# Editing an antibody Fv against a Bifidobacterium Zn-ribbon protein

The target was a Zn-ribbon protein from Bifidobacterium, or possibly one domain of it. The site spanned helix, strand and loop residues, and the binder was an antibody Fv with heavy (HC) and light (LC) chains.

Target sequence: MVMTGNEDVARAEDTEDTEVVCPYCGSRNIADILCGMPAFDAELRRKLDEGKVALGSCAIEFDRPMPSHHCNDCGEEF

Starting design: VH: QVQLVQSGAEVKKPGASVKVSCKAFGYSLLYERIHWVRQAPGQGLEWVGWIRFLYGDTNYAQKFQGRVTMTRDTSISTAYMELSRLRSDDTAVYYCARYNISTVSFDIWGQGTMVTVSS VL: DIQMTQSPSSVSASVGDRVTIACRASESVEYLVNWYQQRPGKAPQLLIYAFALLQYGVPSRFSGSGSGTDFTLTINSLQPEDFATYYCQQVLSTPFTFGGGTKLEIK

Predicted starting complex, target first:
């Protein structure tokens, strides 16, 4: 579930950002699950340290969508 | 200051069960998965399974399916592993470890619990 | 299940030497390989995750390389405290299997 600012049409100067929100607990503390080998640089280390990304696999499970997000507060994947 | 502290050594007879505890200090396990790994004397590391603390769901290596039960008590930040119908080849040190979802690694380990199975 | 084959099973080397330990997976594990150090009588400790990233506090003399099925751990200037057994582990899919270990002995 993603909360959007589409309902806030009164702020003309705002650039609408769609933030990912945990559908189970409402947290905005979400890591993007990476698919495949990332570039191993300082930006990756910073994002891992900050909980912005989590390492992952590109393995595809038949008839199930692979999660693309991890909630750092409740631990659910979605 | 985060650590996992396990229960003390156990000596059991074949056919008995053992239940090992793993308690977190310095943080809550609520949003974590705890993995269990064993090591027979002089041997390598063998993955047993995991439990997700929040929901209590588990995943066991096929070798242990039907003999291992992993549980947890969220109120005291403690995970448990119970192994039943013990055999002499279950003699091992049993470790709990935190699975870090971001790095996909076991970055914090308990000190280990020696379980000895002998007649 | 994915098997991890480690070689050599033991190695004897002198302080200052470069030591390389190999780990081969029975099928591709992409980049999802960890390395652990276990000193005698102690729990394993994480050295390297994602095949090449050093855990905090690990000296820079340790490095990892590889991809797919073939991975290596290198110690570039062996120190006395590096006497230990080293394990690779795949974390692509359960069961998260370990290599058989490499015992490093200091001459």
């Amino acid at each position: 579930m993603v909360m959007t600012g589409n309902e806030d049409v009164a702020r003309a100067e705002d650039t609408e950002d769609t933030e990912v929100v945990c559908p189970y607990c409402g947290s905005r503390n979400i890591a993007d699950i990476l698919c495949g080998m990332p570039a191993f640089d300082a930006e990756l280390r910073r994002k891992l340290d900050e909980g912005k990304v989590a390492l992952g696999s590109c393995a595809i499970e038949f008839d199930r969508p692979m999660p693309s997000h991890h909630c750092n507060d409740c631990g659910e994947e979605f | 200051q985060v650590q996992l502290v396990q229960s003390g050594a156990e000596v059991k007879k074949p056919g008995a069960s053992v239940k090992v505890s793993c308690k977190a200090f310095g943080y809550s396990l609520l949003y974590e998965r705890i993995h269990w790994v064993r090591q027979a004397p002089g041997q390598g590391l063998e993955w047993v399974g995991w439990i997700r603390f929040l929901y209590g769901d588990t995943n066991y290596a096929q070798k242990f399916q039907g003999r291992v039960t992993m549980t947890r008590d969220t109120s005291i930040s403690t995970a448990y592993m119970e192994l039943s119908r013990l055999r002499s080849d279950d003699t091992a040190v049993y470790y709990c470890a935190r699975y870090n979802i971001s790095t996909v690694s076991f970055d914090i380990w308990g000190q280990g619990t020696m379980v000895t199975v002998s007649s | 299940d994915i098997q991890m084959t480690q070689s050599p099973s033991s190695v004897s080397a002198s302080v200052g030497d470069r030591v390389t330990i190999a780990c081969r997976a029975s099928e591709s594990v992409e980049y999802l390989v960890n390395w652990y150090q276990q000193r005698p009588g102690k729990a394993p400790q994480l050295l390297i995750y994602a095949f090449a990233l050093l855990q905090y506090g690990v000296p820079s003399r340790f490095s990892g390389s590889g991809s797919g099925t073939d991975f290596t751990l290198t110690i570039n200037s062996l120190q006395p405290e590096d006497f230990a057994t080293y394990y690779c582990q795949q974390v692509l899919s359960t069961p998260f299997t370990f290599g058989g270990g490499t015992k490093l002995e200091i001459k």

Numbering runs sequentially along each chain, and residues without an HC or LC label belong to the target. All structures and binding changes described here were computed, not measured.

The site included hydrophobic residues (M37, P38 and F40 in a loop, L55 on a strand), a helix bearing R45, L48 and D49, and an acidic stretch from H70 to E77. At the start, the LC lay against the hydrophobic residues and the helix, while the HC met L55, H70, D73 and C74. Each round edited the best design so far, called the incumbent.

## Round 1: HC I101Y and LC Y49N

The variant with HC I101Y and LC Y49N was set against the starting design, and its predicted binding was inferior. HC I101 had rested on H70, while LC Y49, a framework residue, had hydrogen-bonded to R45 and touched L55. The variant could not be placed reliably, so its contacts offered no explanation. Neither edit was kept.

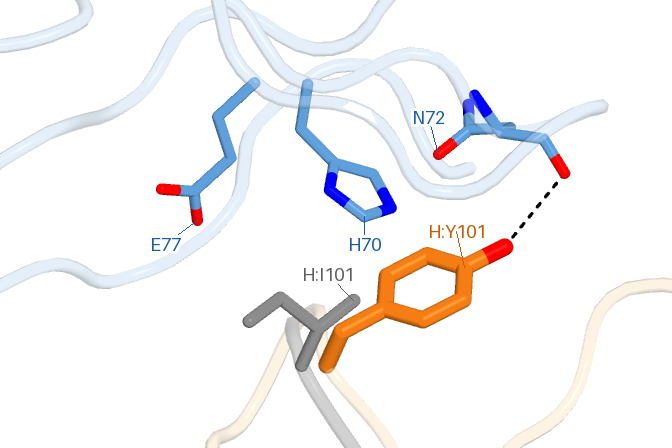
HC I101Y is shown with the old side chain in gray, the new one in orange, and target residues H70, N72 and E77 in blue. Only one of the repeated predictions is pictured each time, with dashes for its possible hydrogen bonds; the discussion ignores those that don't recur across predictions.

## Round 2: HC S102D and LC L32I

HC S102D with LC L32I was flagged for a large drop in predicted affinity and discarded. HC S102, in CDR-H3, had paired its backbone with that of L55, whereas LC L32 had only grazed G56 and S57. No dependable pose emerged. A carboxylate may have been costly to bury beside the strand, but neither edit was tested alone.

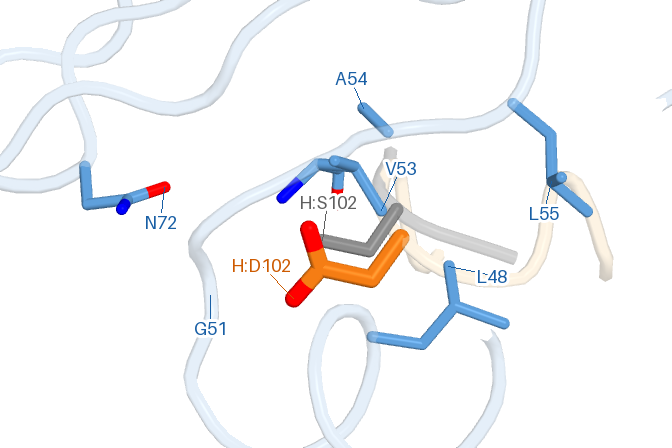
HC S102D is laid onto the earlier design's pose, beside L48, G51, V53, A54, L55 and N72.

## Round 3: HC Y31F and LC Y49D

According to the model, HC Y31F with LC Y49D likely diminished binding greatly. The pair removed the hydroxyl from a CDR-H1 ring lying on D73 and replaced the tyrosine that spanned R45 and L55. With the new pose uncertain, the cause remained open, and the starting design stayed.

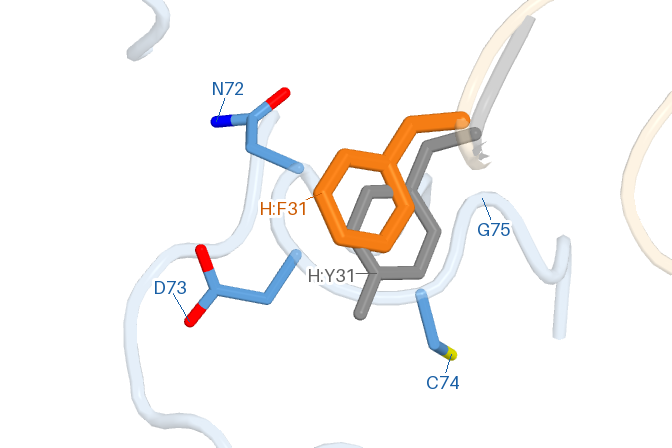
HC Y31F is overlaid on the earlier design's pose, with N72, D73, C74 and G75.

## Round 4: HC R52K and HC S102N

Set against the incumbent, HC R52K with HC S102N gave superior predicted binding. In CDR-H2, HC R52 had scarcely reached G75 and E76, whereas lysine formed a salt bridge with E76. HC N102 kept the backbone pairing with L55 and added a hydrogen bond to the V53 backbone, plausibly because its amide reached farther than serine's hydroxyl.

Elsewhere, HC R33 gained a salt bridge with E77 and LC Y31 met F40, although HC D57 came near the like-charged E76. Both edits were carried forward, their separate contributions unknown.

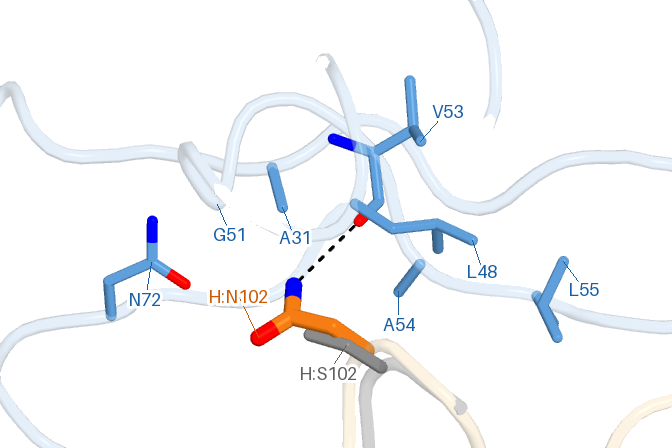
HC S102N appears with A31, L48, G51, V53, A54, L55 and N72.

## Round 5: HC Y31F and LC Y31N

For HC Y31F with LC Y31N, computed affinity was sharply down. HC Y31 had touched D73 and C74. LC Y31, in CDR-L1, had nestled against G36, M37, P38, F40 and L55 while hydrogen-bonding to the G36 and G56 backbones. Asparagine was probably too small to cover that surface, though no reliable pose supported this inference. The pair was dropped.

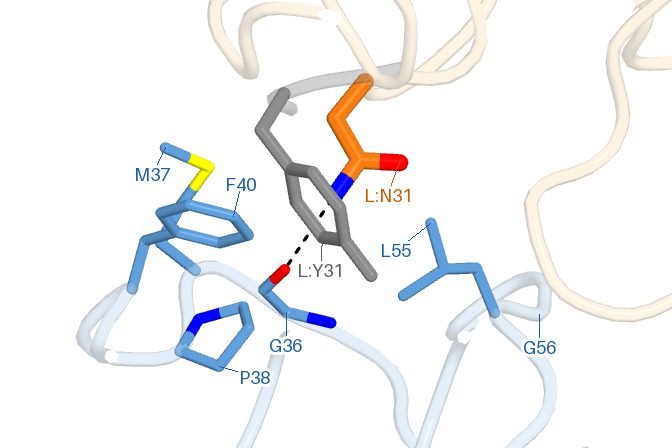
LC Y31N is drawn among G36, M37, P38, F40, L55 and G56.

## Round 6: HC Y31L and LC Y31F

The model indicated that HC Y31L with LC Y31F likely weakened binding. HC L31 made no lasting contact. LC F31 still lay on G36, M37 and L55, but lost P38, F40 and the tyrosine's hydrogen bonds. New LC contacts with S57 and C58 apparently did not compensate. The result suggested a role for the LC Y31 hydroxyl without isolating it, and the incumbent stood.

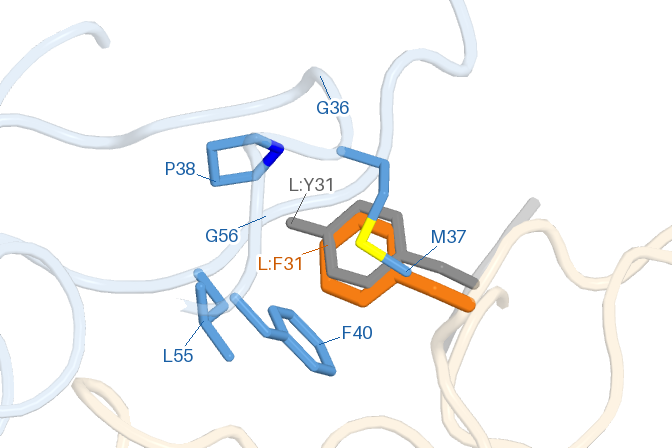
LC Y31F is shown with G36, M37, P38, F40, L55 and G56.

## Round 7: LC F51M

The LC F51M variant was indistinguishable from the incumbent in predicted binding. In CDR-L2, phenylalanine had covered M37 and F40, while methionine retained only F40. Contacts of HC Y55 with E76 and LC Y49 with L55 also lapsed. A flexible hydrophobic side chain seemed adequate here, but the edit was not adopted.

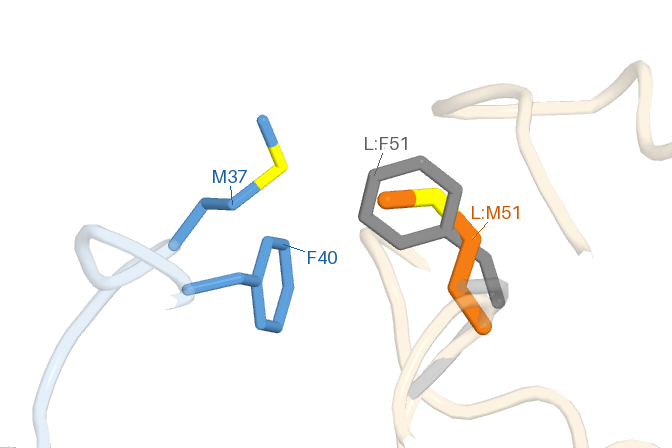
LC F51M appears beside M37 and F40.

## Round 8: HC L54W and HC T103W

HC L54W with HC T103W registered a fall in predicted affinity. HC T103 had only brushed L48 and L55, and its replacement settled against L48. However, HC W54 lost the leucine's contact with C74, and LC Y31 no longer leaned on G36. The bulky rings may have cost more fit than they supplied, and neither was kept.

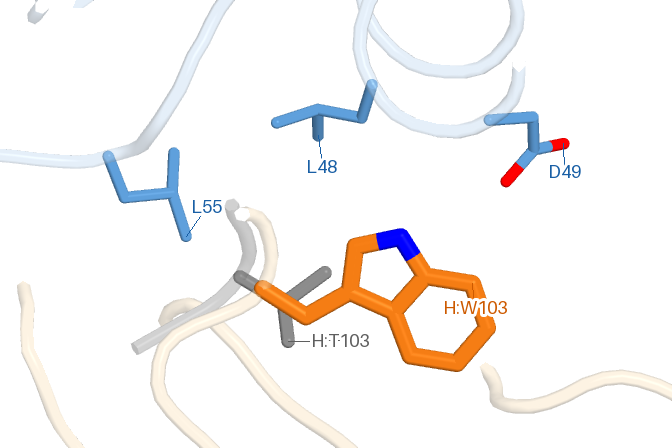
HC T103W is drawn with L48, D49 and L55.

## Round 9: HC I101E and HC V104R

By the model's account, HC I101E with HC V104R likely enhanced binding. Both CDR-H3 positions preserved their packing and added hydrogen bonding, HC E101 with H70 and HC R104 with the L55 backbone. Such long side chains can lay their carbon stems on a surface while their tips reach polar partners.

HC N102 also bonded to N72, HC T103 met L48, and LC E30 bonded to the C58 backbone. HC R33 lost its salt bridge, and HC Y55 and HC D57 drew away from E76. The pair entered the incumbent, with neither edit separately credited.

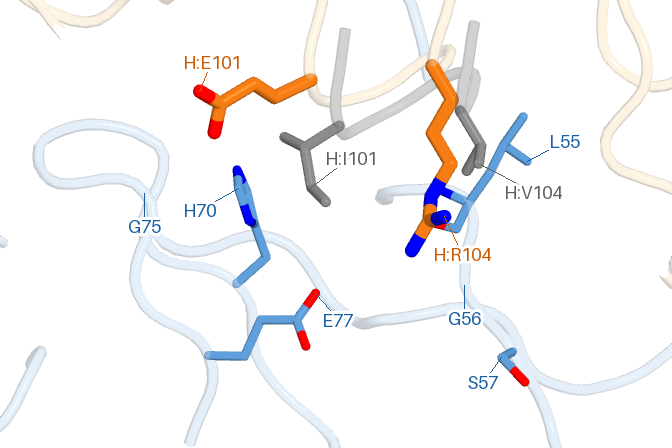
HC I101E and HC V104R are shown with L55, G56, S57, H70, G75 and E77.

## Round 10: HC N102V

Compared with the incumbent, HC N102V showed inferior modelled binding. Valine preserved the backbone pairing with L55 and touched L48 and A54, but could not reproduce the amide's hydrogen bonds to V53 and N72. Among other shifts, HC K52 regained its salt bridge with E76, while HC E101 lost its bond to H70. Polar bonding seemed more valuable here than hydrophobic contact, and asparagine stayed.

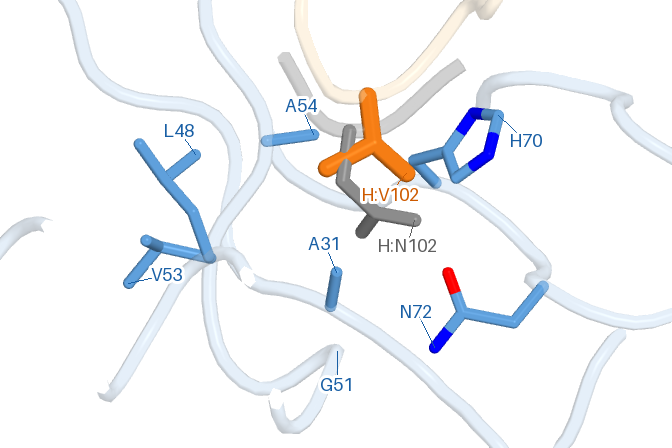
HC N102V appears among A31, L48, G51, V53, A54, H70 and N72.

## Round 11: HC Y31G

With HC Y31G, predicted affinity went up. Tyrosine had leaned on D73, whereas glycine made a backbone-to-backbone hydrogen bond with it. Removing the side chain may have let CDR-H1 approach in a way that leucine had not. HC K52 engaged E76 through packing and a salt bridge, and HC Y55 reached C74, although HC E101 lost its hydrogen bond to H70. The edit was carried forward.

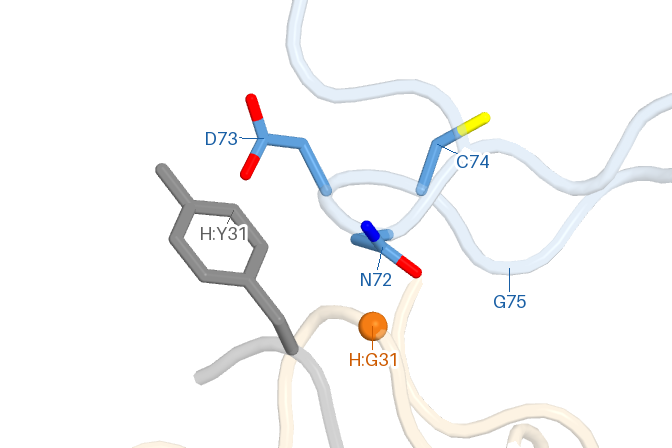
HC Y31G is drawn beside N72, D73, C74 and G75.

## Round 12: LC F51L

The model suggested that LC F51L likely had no appreciable effect on binding. Leucine lay against F40 just as phenylalanine had, with some HC contacts loosening around E76. As with methionine, an aromatic ring appeared unnecessary for this contact. The incumbent retained LC F51.

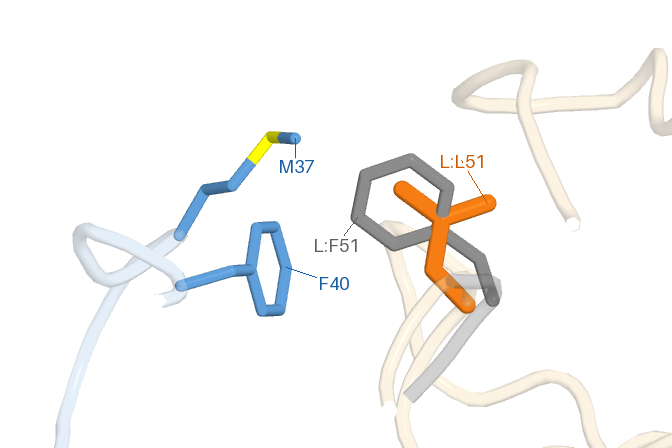
LC F51L is shown next to M37 and F40.

## Round 13: HC R104N

Set against the incumbent, HC R104N was far inferior in predicted binding and was rejected. Asparagine still hydrogen-bonded to the L55 backbone but lacked arginine's packing against that residue. LC L32 also lost contact with L55, and HC K52 stopped packing against E76. The hydrogen bond alone was apparently insufficient, pointing to a role for arginine's long stem.

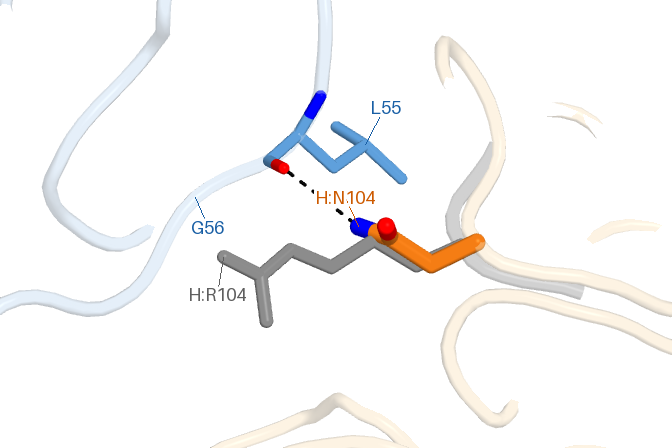
HC R104N appears with L55 and G56.

## Round 14: HC E101R

HC E101R was flagged for a rise in computed affinity. Glutamate had rested on H70 with its negative charge close to E77. Arginine kept the H70 contact, formed a salt bridge with E77 and hydrogen-bonded to the L55 backbone. Turning repulsion into attraction probably helped, even though HC K52 lost its packing against E76. This variant became the incumbent, illustrating that a residue accepted as part of a pair can still be improved.

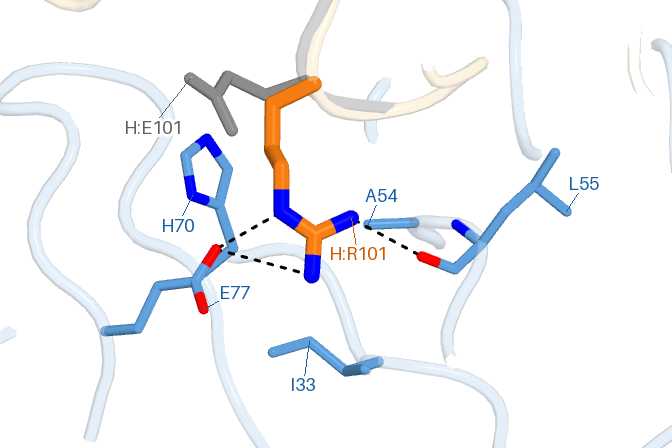
HC E101R is drawn with I33, A54, L55, H70 and E77.

## Round 15: HC R101K

In the model's estimate, HC R101K likely diminished binding. Lysine lay against H70 and E77 and preserved the salt bridge, but lost the bond to the L55 backbone. Contacts of HC T103 with L48 and LC L53 with R45 also disappeared. Charge thus seemed only part of the requirement, since arginine's branched tip can serve several partners at once. Arginine remained.

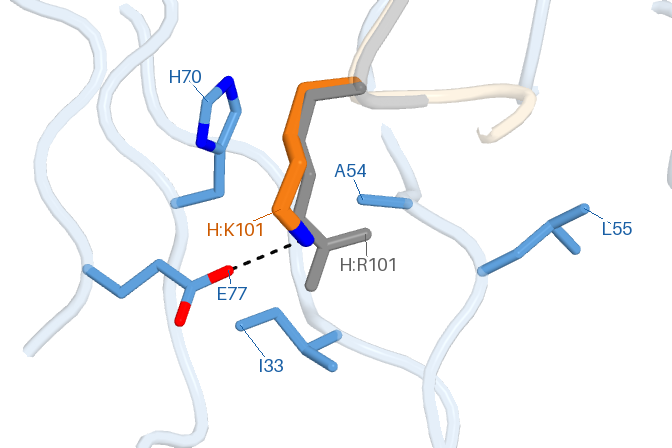
HC R101K is shown among I33, A54, L55, H70 and E77.

## Round 16: HC L54M and HC R104H

The variant carrying HC L54M and HC R104H fell below the incumbent in predicted binding and was set aside. Methionine still touched C74, and histidine kept both the packing and the backbone hydrogen bond at L55. LC L32 lost L55, while HC N102 gained A54 and LC Y31 regained G36. These contacts did not clearly explain the decline.

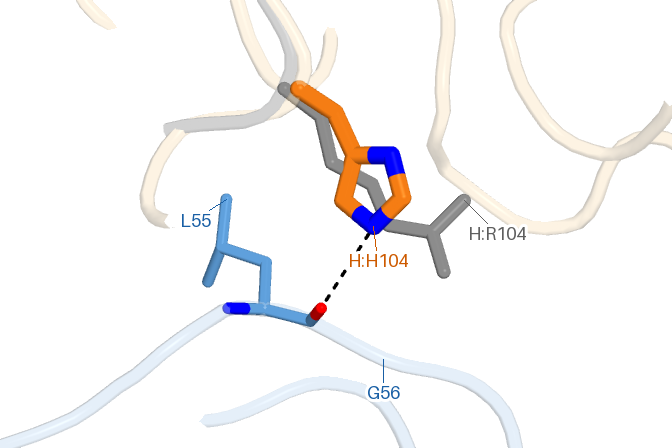
HC R104H appears beside L55 and G56.

## Round 17: HC R33L and HC R104Y

For HC R33L with HC R104Y, expected affinity was down. HC R33, in CDR-H1, had only skimmed G75 and E77, and leucine found no stable partner. HC Y104 covered L55 and G56 but lacked arginine's hydrogen bond to the L55 backbone, and LC L53 slipped from R45. The missing bond may have mattered, as may the loss of positive charge against an acidic target. Neither edit was retained.

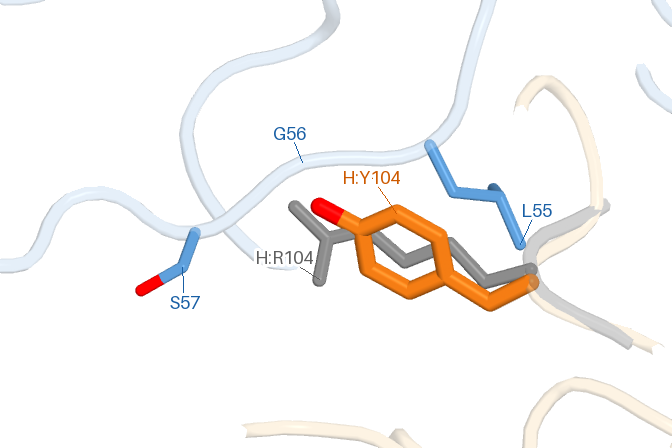
HC R104Y is drawn with L55, G56 and S57.

## The final design: HC Y31G, R52K, I101R, S102N and V104R

The overall best was the design from round 14, whose predicted binding was far better than that of the start. Its interface was modelled with confidence, and its LC sequence was unchanged.

Final design: VH: QVQLVQSGAEVKKPGASVKVSCKAFGYSLLGERIHWVRQAPGQGLEWVGWIKFLYGDTNYAQKFQGRVTMTRDTSISTAYMELSRLRSDDTAVYYCARYNRNTRSFDIWGQGTMVTVSS VL: DIQMTQSPSSVSASVGDRVTIACRASESVEYLVNWYQQRPGKAPQLLIYAFALLQYGVPSRFSGSGSGTDFTLTINSLQPEDFATYYCQQVLSTPFTFGGGTKLEIK

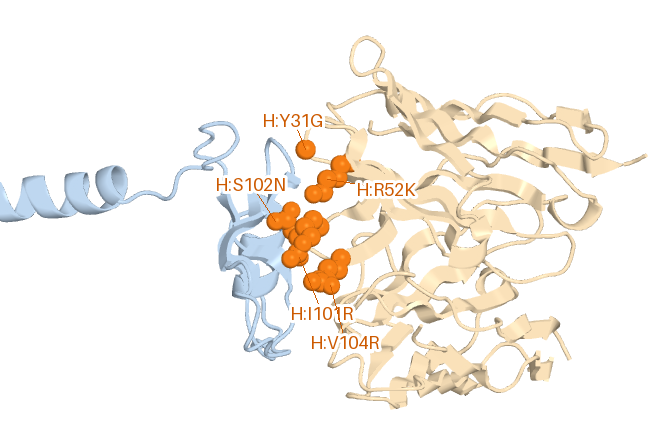
The whole final complex is shown with the target in pale blue, the binder in pale orange, and side chains that differ from the start as orange spheres.

## What this target wants from a binder

The predictions favored a CDR-H3 that both covered L55 and hydrogen-bonded to its strand. Arginine did both at HC 104. At HC 101, arginine linked H70, E77 and the L55 backbone, while asparagine at HC 102 supplied a neutral amide for V53 and N72. Along the acidic stretch, the preferred design had glycine at HC 31 for backbone pairing with D73, lysine at HC 52 facing E76, and leucine at HC 54 against C74, although the last two positions were varied only alongside other edits.

On the LC, the favored designs kept LC Y31 across M37, P38, F40 and L55. LC 51 accepted phenylalanine, methionine or leucine against F40. LC E30 met S57 and C58, and LC L53, LC L54 and LC Y56 met the helix, but these were never varied.

The predictions argued most directly against asparagine at HC 104, valine at HC 102, and glutamate or lysine in place of arginine at HC 101. Paired edits gave less certain warnings against aspartate at HC 102, aromatic rings at HC 104, tryptophans at HC 54 and HC 103, and replacing LC Y31 or LC Y49.